The target was a bacterial cupin type-2 domain-containing protein, with the sequence: MNVIRLKDAPTYHPPGHVDMRCLRVQGKEAGPSDGLVMNLCHLLPGGSTGMDASPVEKMYLVLEGRVTISNGETEVELDRWDSVRIAAHEPRLVENRTNVPATVLLAMPDPARPAPS

The starting binder was a nanobody of 119 residues: EVQLVESGGGLVQAGGSLRLFCAASGFDFSDYTMAWLRQAPGKRREWVALINPEGVTAYAKSVKDRFTISRDNAKNTVSLQMNSLKPEDTAIYFCAKDNKGRGRASWSWGQGTQVTVSS

In silico complex, binder last:
């Protein structure tokens, strides 16, 4: 059992992110895992991931506020408790277009882990 | 000063191929996501393809499996191989750099190169 208190969660700095604070809450810098990474991202008003893609799927869950998520074709607004899955190699932009902070949970596989045989 | 210079555009028949090139300077090229955008007459500029610093690519649905983006970090170039071209692909194509930071636009882009696909 590995416990991370939010006050002790390591920060990390993804390229292209603007006005965001991203925390590892489990996996990678935050401790051992067998293949899952769980992250918490705070977005200030106007905060954004930029348009990018990942070699692994990502799942976002809105914990607070409202975010806009785009894959370059479809754009959706998600409120608290709404979620979205972004496929591997699918383009993704997450942006806070509101005047208040937003918070999202990001779950993903650890890209450094080989696929199960 | 960021400079993005596109080349390789031209006139091609439907079903044909073109390869676009972009020479980049004025920034640390290998640290940035690069992309191609396009703008058809009377339409807004739209995203076409991207490639990030790790080499991960993504494509708009309309060009997936027909277009291939690539980068050469040693030469500071981005290219777009366009196969099976359609008249709907007619547009000005812009090489773009992710701005990473705050600002009014997510991308900085060059002057563009015209691609015209005749039926």
């Amino acid at each position: 059992m590995n416990v991370i208190r939010l006050k002790d969660a390591p920060t990390y700095h993804p390229p292209g992110h603007v006005d965001m604070r991203c925390l590892r809450v489990q996996g990678k810098e935050a401790g051992p895992s067998d293949g899952l990474v769980m992250n918490l991202c705070h977005l200030l008003p106007g905060g954004s991931t930029g348009m990018d893609a990942s070699p692994v799927e990502k799942m976002y869950l809105v914990l607070e506020g409202r975010v806009t998520i785009s894959n370059g074709e479809t754009e959706v607004e998600l409120d608290r408790w709404d979620s979205v899955r972004i496929a591997a190699h699918e383009p993704r932009l997450v942006e806070n277009r509101t005047n208040v902070p937003a918070t999202v949970l990001l779950a993903m596989p650890d890209p450094a882990r080989p696929a199960p045989s | 000063e960021v400079q993005l210079v596109e080349s390789g555009g031209g006139l091609v028949q439907a079903g044909g191929s073109l390869r676009l090139f972009c020479a980049a300077s004025g920034f640390d090229f290998s640290d940035y996501t690069m992309a191609w955008l396009r703008q058809a007459p009377g339409k807004r500029r739209e995203w076409v393809a991207l490639i990030n610093p790790e080499g991960v690519t993504a494509y708009a649905k309309s060009v997936k499996d027909r277009f291939t983006i690539s980068r050469d970090n040693a030469k500071n170039t981005v290219s777009l191989q366009m196969n099976s071209l359609k008249p709907e692909d007619t547009a000005i194509y812009f090489c773009a750099k992710d701005n990473k930071g705050r600002g009014r636009a997510s991308w900085s882009w060059g002057q563009g190169t015209q691609v015209t696909v005749s039926s």

The site consisted mostly of target loops: the stretch from Ser48 to Pro55, together with His89 to Pro91 and Pro15 to Val18. The binder's CDR2 lay against target Met51 to Pro55, His89 and Pro91, while CDR3 reached target Gly16 and Met51. All structures and binding outcomes described here were computed, and none was measured.

The first design combined Leu50Lys/Arg102Val. Binder Leu50, in CDR2, had rested on target Met51 and Asp52, while Arg102, in CDR3, had grazed target Val18. In the modelled complex, the variant bound less favorably than the running best, then the starting sequence. It had no reliable pose. Burying a charge against methionine was a plausible cause, though the two substitutions were not separated.

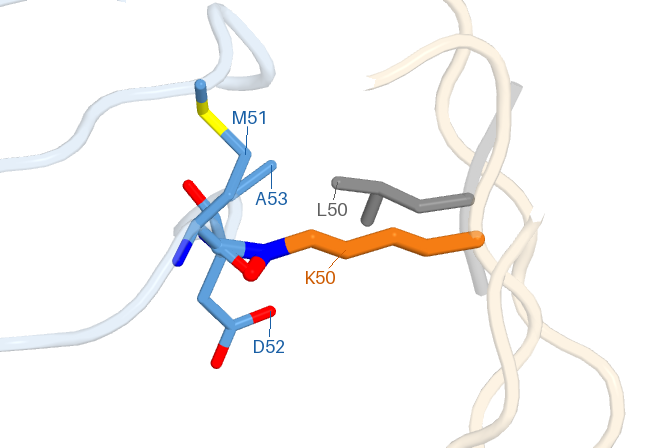
Leu50Lys is shown with the old side chain in gray, the new one in orange, and target Met51, Asp52 and Ala53 in blue. Dashes in these pictures mark polar contacts in a single prediction; the discussion ignores those that don't recur across predictions.

Arg102His changed only the arginine that had brushed target Val18. I'd call it neutral for predicted binding, and it was not kept. The histidine sat more firmly against Val18, but that small contact apparently added little.

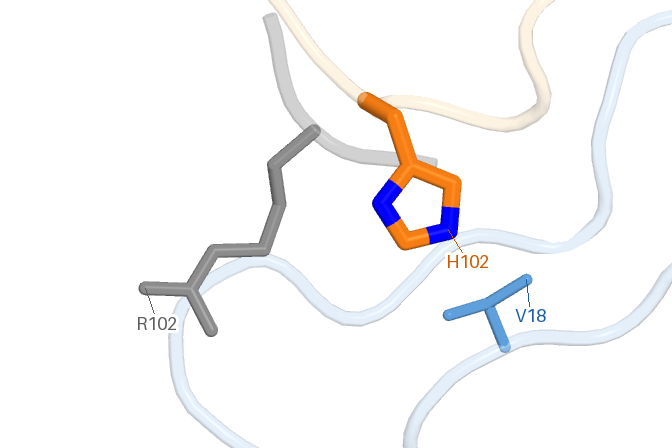
Arg102His is shown beside target Val18, with the old binder laid onto the new pose.

Lys100Leu replaced a CDR3 lysine that had lain against target Gly16. The computed outcome was essentially no change, so lysine stayed. The binder shifted, the leucine skimmed target Gly16, Val18, Ser48 and Gly50, and binder Val56 came away from target Pro55. The lysine's charge seemed dispensable in this setting.

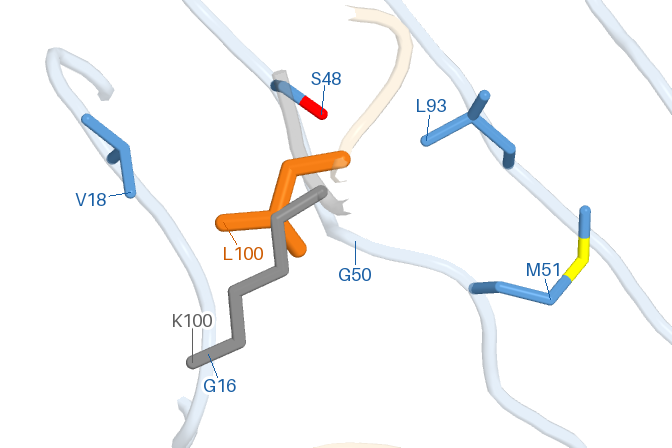
Lys100Leu is shown near target Gly16, Val18, Ser48 and Gly50, with the old binder laid onto the new pose.

Thr57Glu/Lys100Arg altered the same lysine along with CDR2 Thr57, whose backbone had hydrogen-bonded to target His89. The design was predicted to perform like the running best and was set aside. Glu57 only grazed His89, and Arg100 lay loosely along target Pro15 to Val18, so neither appeared to find a firm partner.

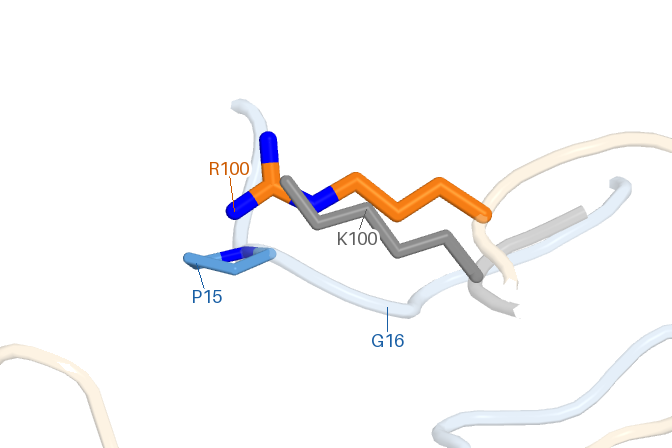
Lys100Arg is shown beside target Pro15 and Gly16.

Asn99Tyr changed a CDR3 residue that had no consistent contact with the target. Following this substitution, the binder was expected to bind more strongly, and it became the running best. The pose moved, the tyrosine lightly met target Ser48 and Glu95, and the backbone of binder Ala105 gained a hydrogen bond to Glu95. With so little direct contact, the larger side chain may have helped by repositioning the loop.

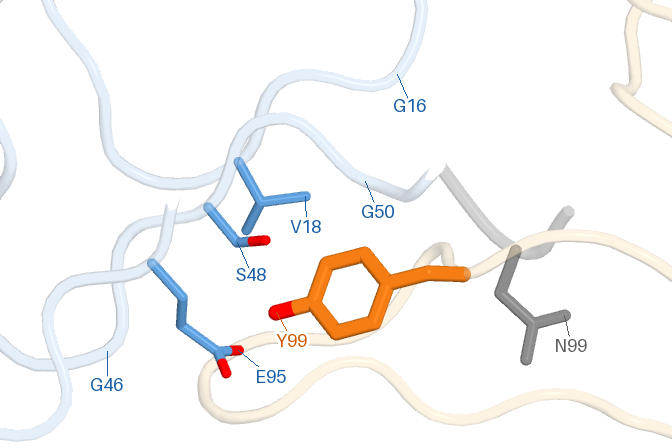
Asn99Tyr is shown near target Val18, Ser48, Gly50 and Glu95.

Arg102His was tried on this Tyr99 background, where the arginine formed a salt bridge with target Asp19. According to the model, it likely had no effect on binding, and arginine was retained. The histidine hydrogen-bonded to Asp19, so one polar contact perhaps stood in for another.

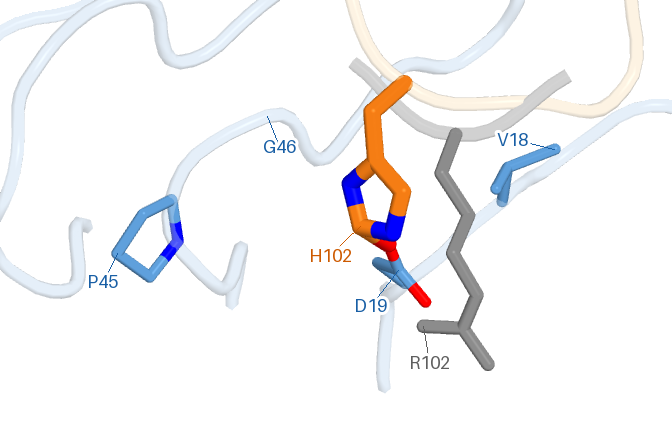
Arg102His is shown with target Val18, Asp19, Pro45 and Gly46.

Ala58Ser added a hydroxyl to a CDR2 residue in light contact with target Ala53, His89, Glu90 and Pro91. In the predicted complex, it bound less favorably than the running best and was dropped. No dependable pose emerged, but a polar group beside the proline ring may have shed water without gaining a hydrogen bond in return.

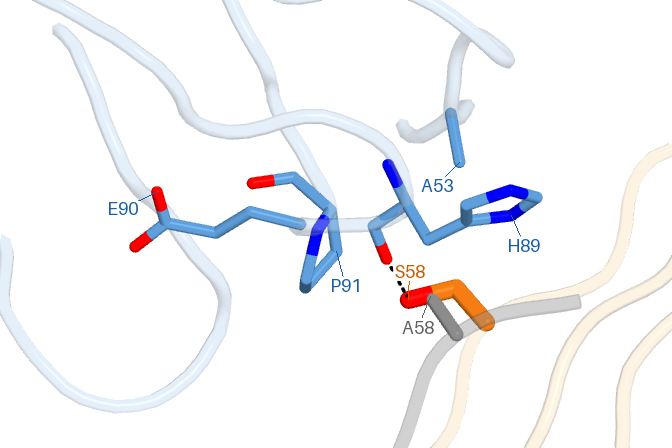
Ala58Ser is shown among target Ala53, His89, Glu90 and Pro91.

Tyr99Lys replaced the ring that had skimmed target Ser48 and Glu95. I'd call it neutral for modelled binding, and tyrosine stayed. The lysine found no lasting contact, and the bond from binder Ala105 to target Glu95 disappeared. Neither that bond nor the ring therefore seemed essential, and a long side chain may have been enough.

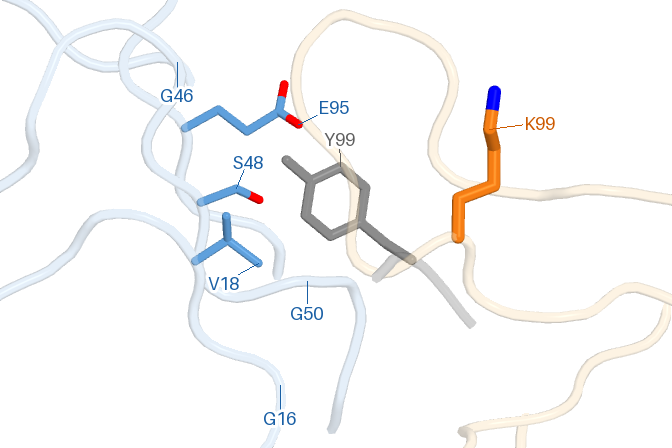
Tyr99Lys is shown near target Val18, Ser48, Gly50 and Glu95.

Thr33Met/Lys100Arg changed two loosely engaged residues: Thr33, in CDR1, near target Met51 and Asp52, and Lys100 near target Gly16 and Val18. The predicted outcome was an improvement, and both were carried forward. Met33 packed against target Met51, while Arg100 hydrogen-bonded to the backbone of target Gly16 and rested on Gly50. These gains apparently outweighed the loss of three binder contacts: Arg102 with target Asp19, Ala105 with Glu95, and Trp107 with Met51. Neither substitution could be credited alone, particularly as Arg100 had brought no gain alongside Glu57.

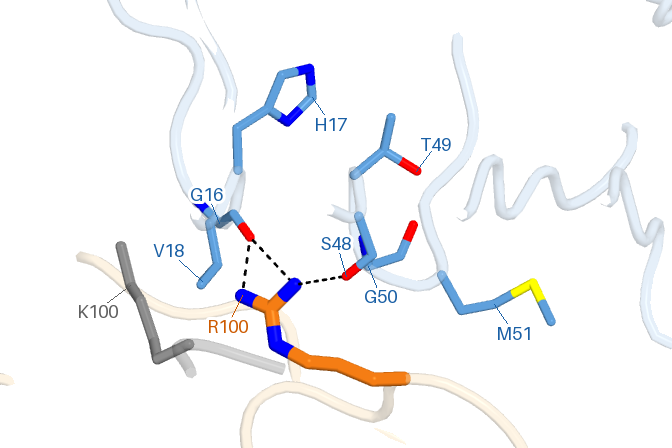
Lys100Arg is shown near target Gly16, Val18, Ser48 and Gly50, with the old binder laid onto the new pose.

Trp107Gly removed a bulky CDR3 side chain that by then had no stable hold on the target. The design outperformed the running best by a wide margin in the prediction and took its place. Glycine made no steady contact either, but binder Arg100 gained a hydrogen bond to the backbone of target Ser48, and binder Arg102 moved near the like-charged target Arg97. Less bulk or a more flexible backbone may have let CDR3 settle, although the contacts alone did not explain so large a gain.

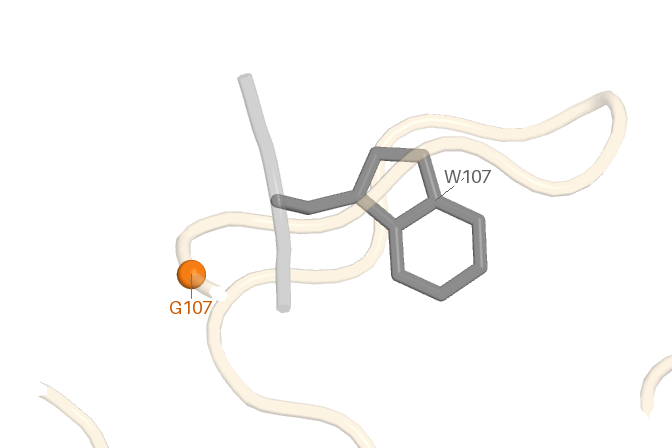
Trp107Gly is shown with the old binder laid onto the new pose and no target residue close enough to draw.

Asn52Ala/Arg100Glu replaced two hydrogen-bonding residues. Binder Asn52 had bonded to target Asp52 and the backbone of Ala53. Binder Arg100 had bonded to the backbone of target Gly16 and to both backbone and side chain of Ser48, while leaning on Val18. After these substitutions the binder was predicted to bind far more weakly, and both were discarded. It could not be placed with confidence, probably because hydrogen-bond donors had been stripped from two loops at once.

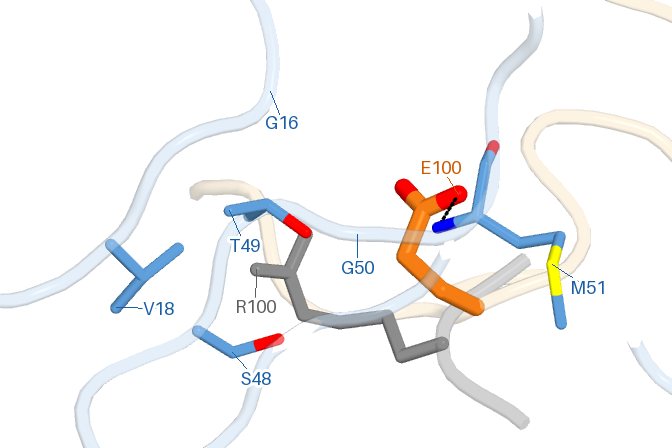
Arg100Glu is shown with target Gly16, Val18 and Ser48 to Met51.

Val56Asn put an amide where the CDR2 valine had covered target Ala53, Ser54 and Pro55. The model suggested that it likely diminished binding, so valine remained. Asparagine kept only the Pro55 contact, and binder Thr57 lost its backbone bond to target His89. This largely nonpolar patch seemed to prefer a compact hydrophobic partner.

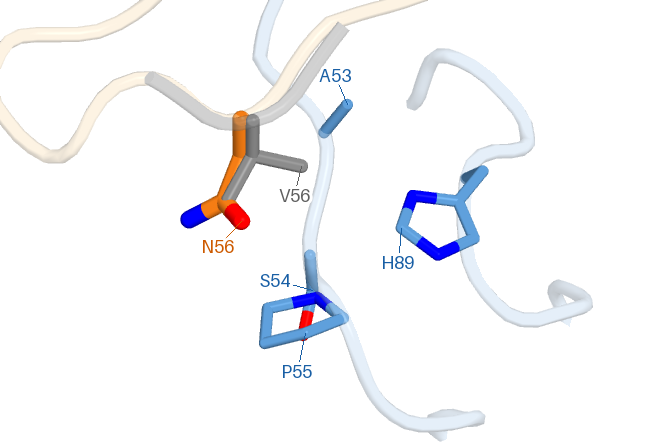
Val56Asn is shown beside target Ala53, Ser54, Pro55 and His89.

Met33Asp/Ala58Trp changed residues that had sat against target Met51 and Pro91, respectively. In the computed complex, the variant bound far less favorably than the running best and was not pursued. It gave no trustworthy pose. A carboxylate beside methionine, an indole crowded into a methyl group's space, or both could have been responsible.

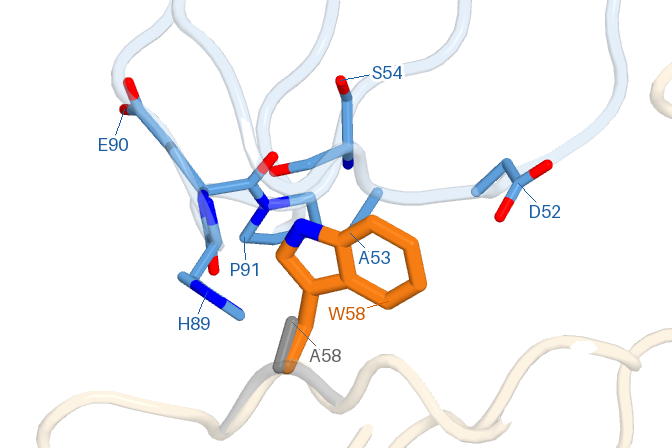
Ala58Trp is shown near target Ala53, His89, Glu90 and Pro91, with the variant laid onto the earlier design's pose.

Met33Ile/Pro53Thr replaced the methionine on target Met51 and a CDR2 proline with no regular target contact. I'd call the pair a winner for predicted binding, and it became the running best. Ile33 packed against target Asp52, and Thr53 just reached target Pro15. Binder Arg102 gained a salt bridge to target Glu95, while binder Arg104 no longer sat near target Arg97. Better charge pairing may have explained the gain, but it could not be assigned to either substitution.

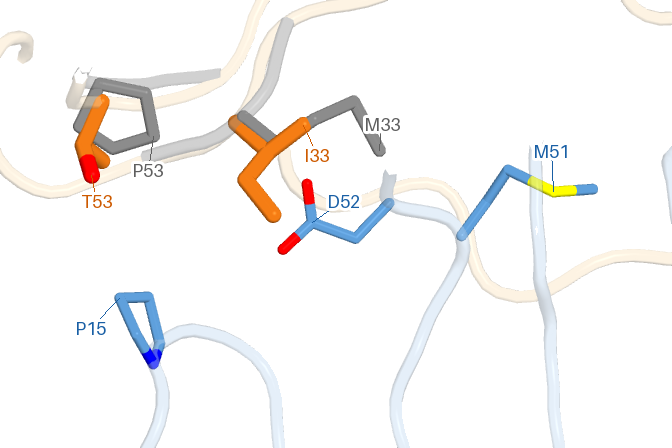
Met33Ile/Pro53Thr is shown with target Pro15, Met51 and Asp52.

Arg100Leu replaced the side chain that had hydrogen-bonded to target Gly16 and Ser48 and lain against Val18. The modelled outcome was a loss, and arginine was kept. Leucine preserved only the Val18 contact, and binder Thr57 lost its bond to target His89. New packing by binder Ile33, Trp47 and Asp98, on target Pro15, Met51 and Gly16 respectively, did not compensate. Leucine had earlier matched a lysine that made no such hydrogen bonds, which suggested that those bonds were arginine's contribution.

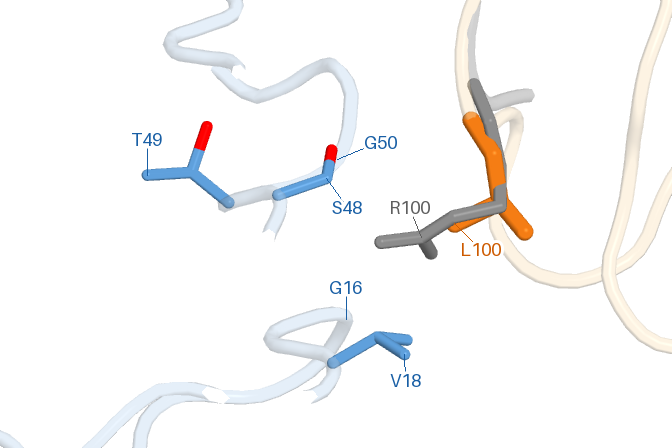
Arg100Leu is shown with target Gly16, Val18, Ser48, Thr49 and Gly50.

Leu50His/Arg102Trp changed the leucine on target Met51 and Asp52, and the arginine that had paired with target Glu95 while lying against Arg97. The design was predicted to fall far below the running best and was rejected. No convincing pose was found. Both designs that put a more polar residue at binder position 50 fared worse, consistent with a need for leucine's packing, but both also changed Arg102.

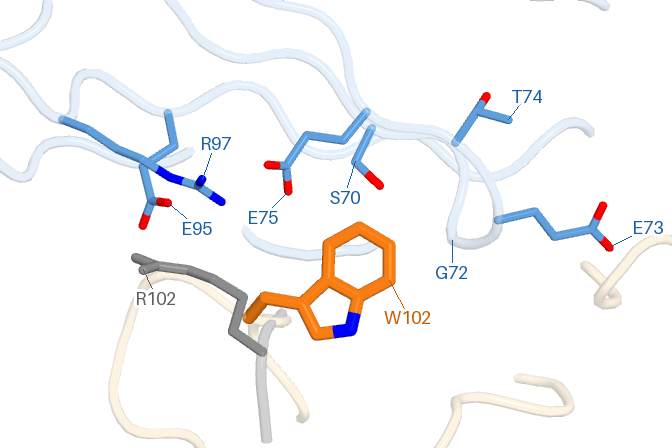
Arg102Trp is shown near target Glu73, Glu75, Glu95 and Arg97.

Tyr99Gly removed the side chain of a residue that now packed against target Met51 and shared a backbone-to-backbone hydrogen bond with it. Following this substitution, expected binding was far weaker, and tyrosine was retained. Glycine scarcely reached Met51, binder Arg100 lost its bond to the backbone of target Ser48, and binder Arg104 lost a salt bridge to target Glu95. Since lysine had been tolerated on an earlier background, the position probably needed a substantial side chain to brace CDR3, though not necessarily an aromatic one.

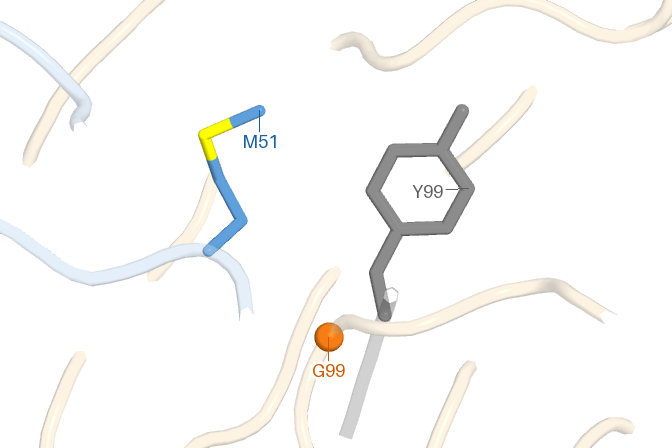
Tyr99Gly is shown beside target Met51.

The best design overall carried Thr33Ile/Pro53Thr/Asn99Tyr/Lys100Arg/Trp107Gly. It was predicted to bind far better than the start, with a confidently modelled interface. Its sequence was: EVQLVESGGGLVQAGGSLRLFCAASGFDFSDYIMAWLRQAPGKRREWVALINTEGVTAYAKSVKDRFTISRDNAKNTVSLQMNSLKPEDTAIYFCAKDYRGRGRASGSWGQGTQVTVSS

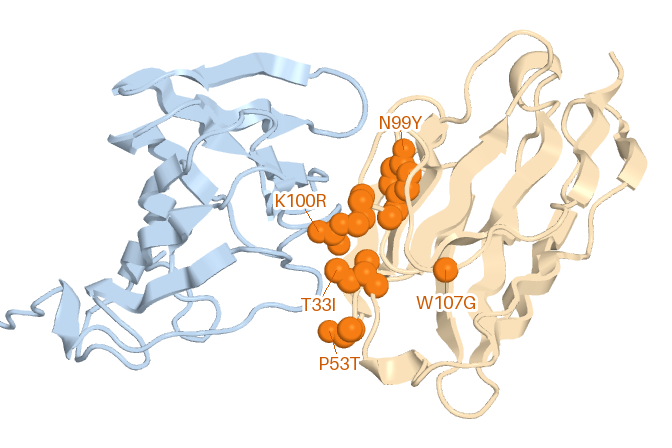
The whole final complex is shown with the target in pale blue, the binder in pale orange, and the side chains that differ from the start as orange spheres.

Taken together, the predictions favored a binder that covered target Met51 to Pro55 and Pro91 with nonpolar side chains: Ile33, Leu50, Val56 and a small Ala58, supported by framework Trp47. Hydrogen bonds ran alongside this packing, from binder Asn52 to target Asp52 and Ala53, and from the backbones of binder Thr57 and Lys61 to target His89 and Glu73. In CDR3, they favored a large residue at position 99 against target Met51, arginine at 100 to donate hydrogen bonds to target Gly16 and Ser48, and glycine over tryptophan at 107. Binder Arg102 and Arg104 paired with target Glu95, although histidine had been tolerated at 102 on earlier backgrounds.

The substitutions most clearly disfavored were Val56Asn, Ala58Ser, Tyr99Gly and, once its hydrogen bonds had formed, Arg100Leu. Acidic residues at binder positions 33 and 100, lysine or histidine at 50, alanine at 52, tryptophan at 58, and valine or tryptophan at 102 also looked worth avoiding, though each was predicted to lose only as part of a pair.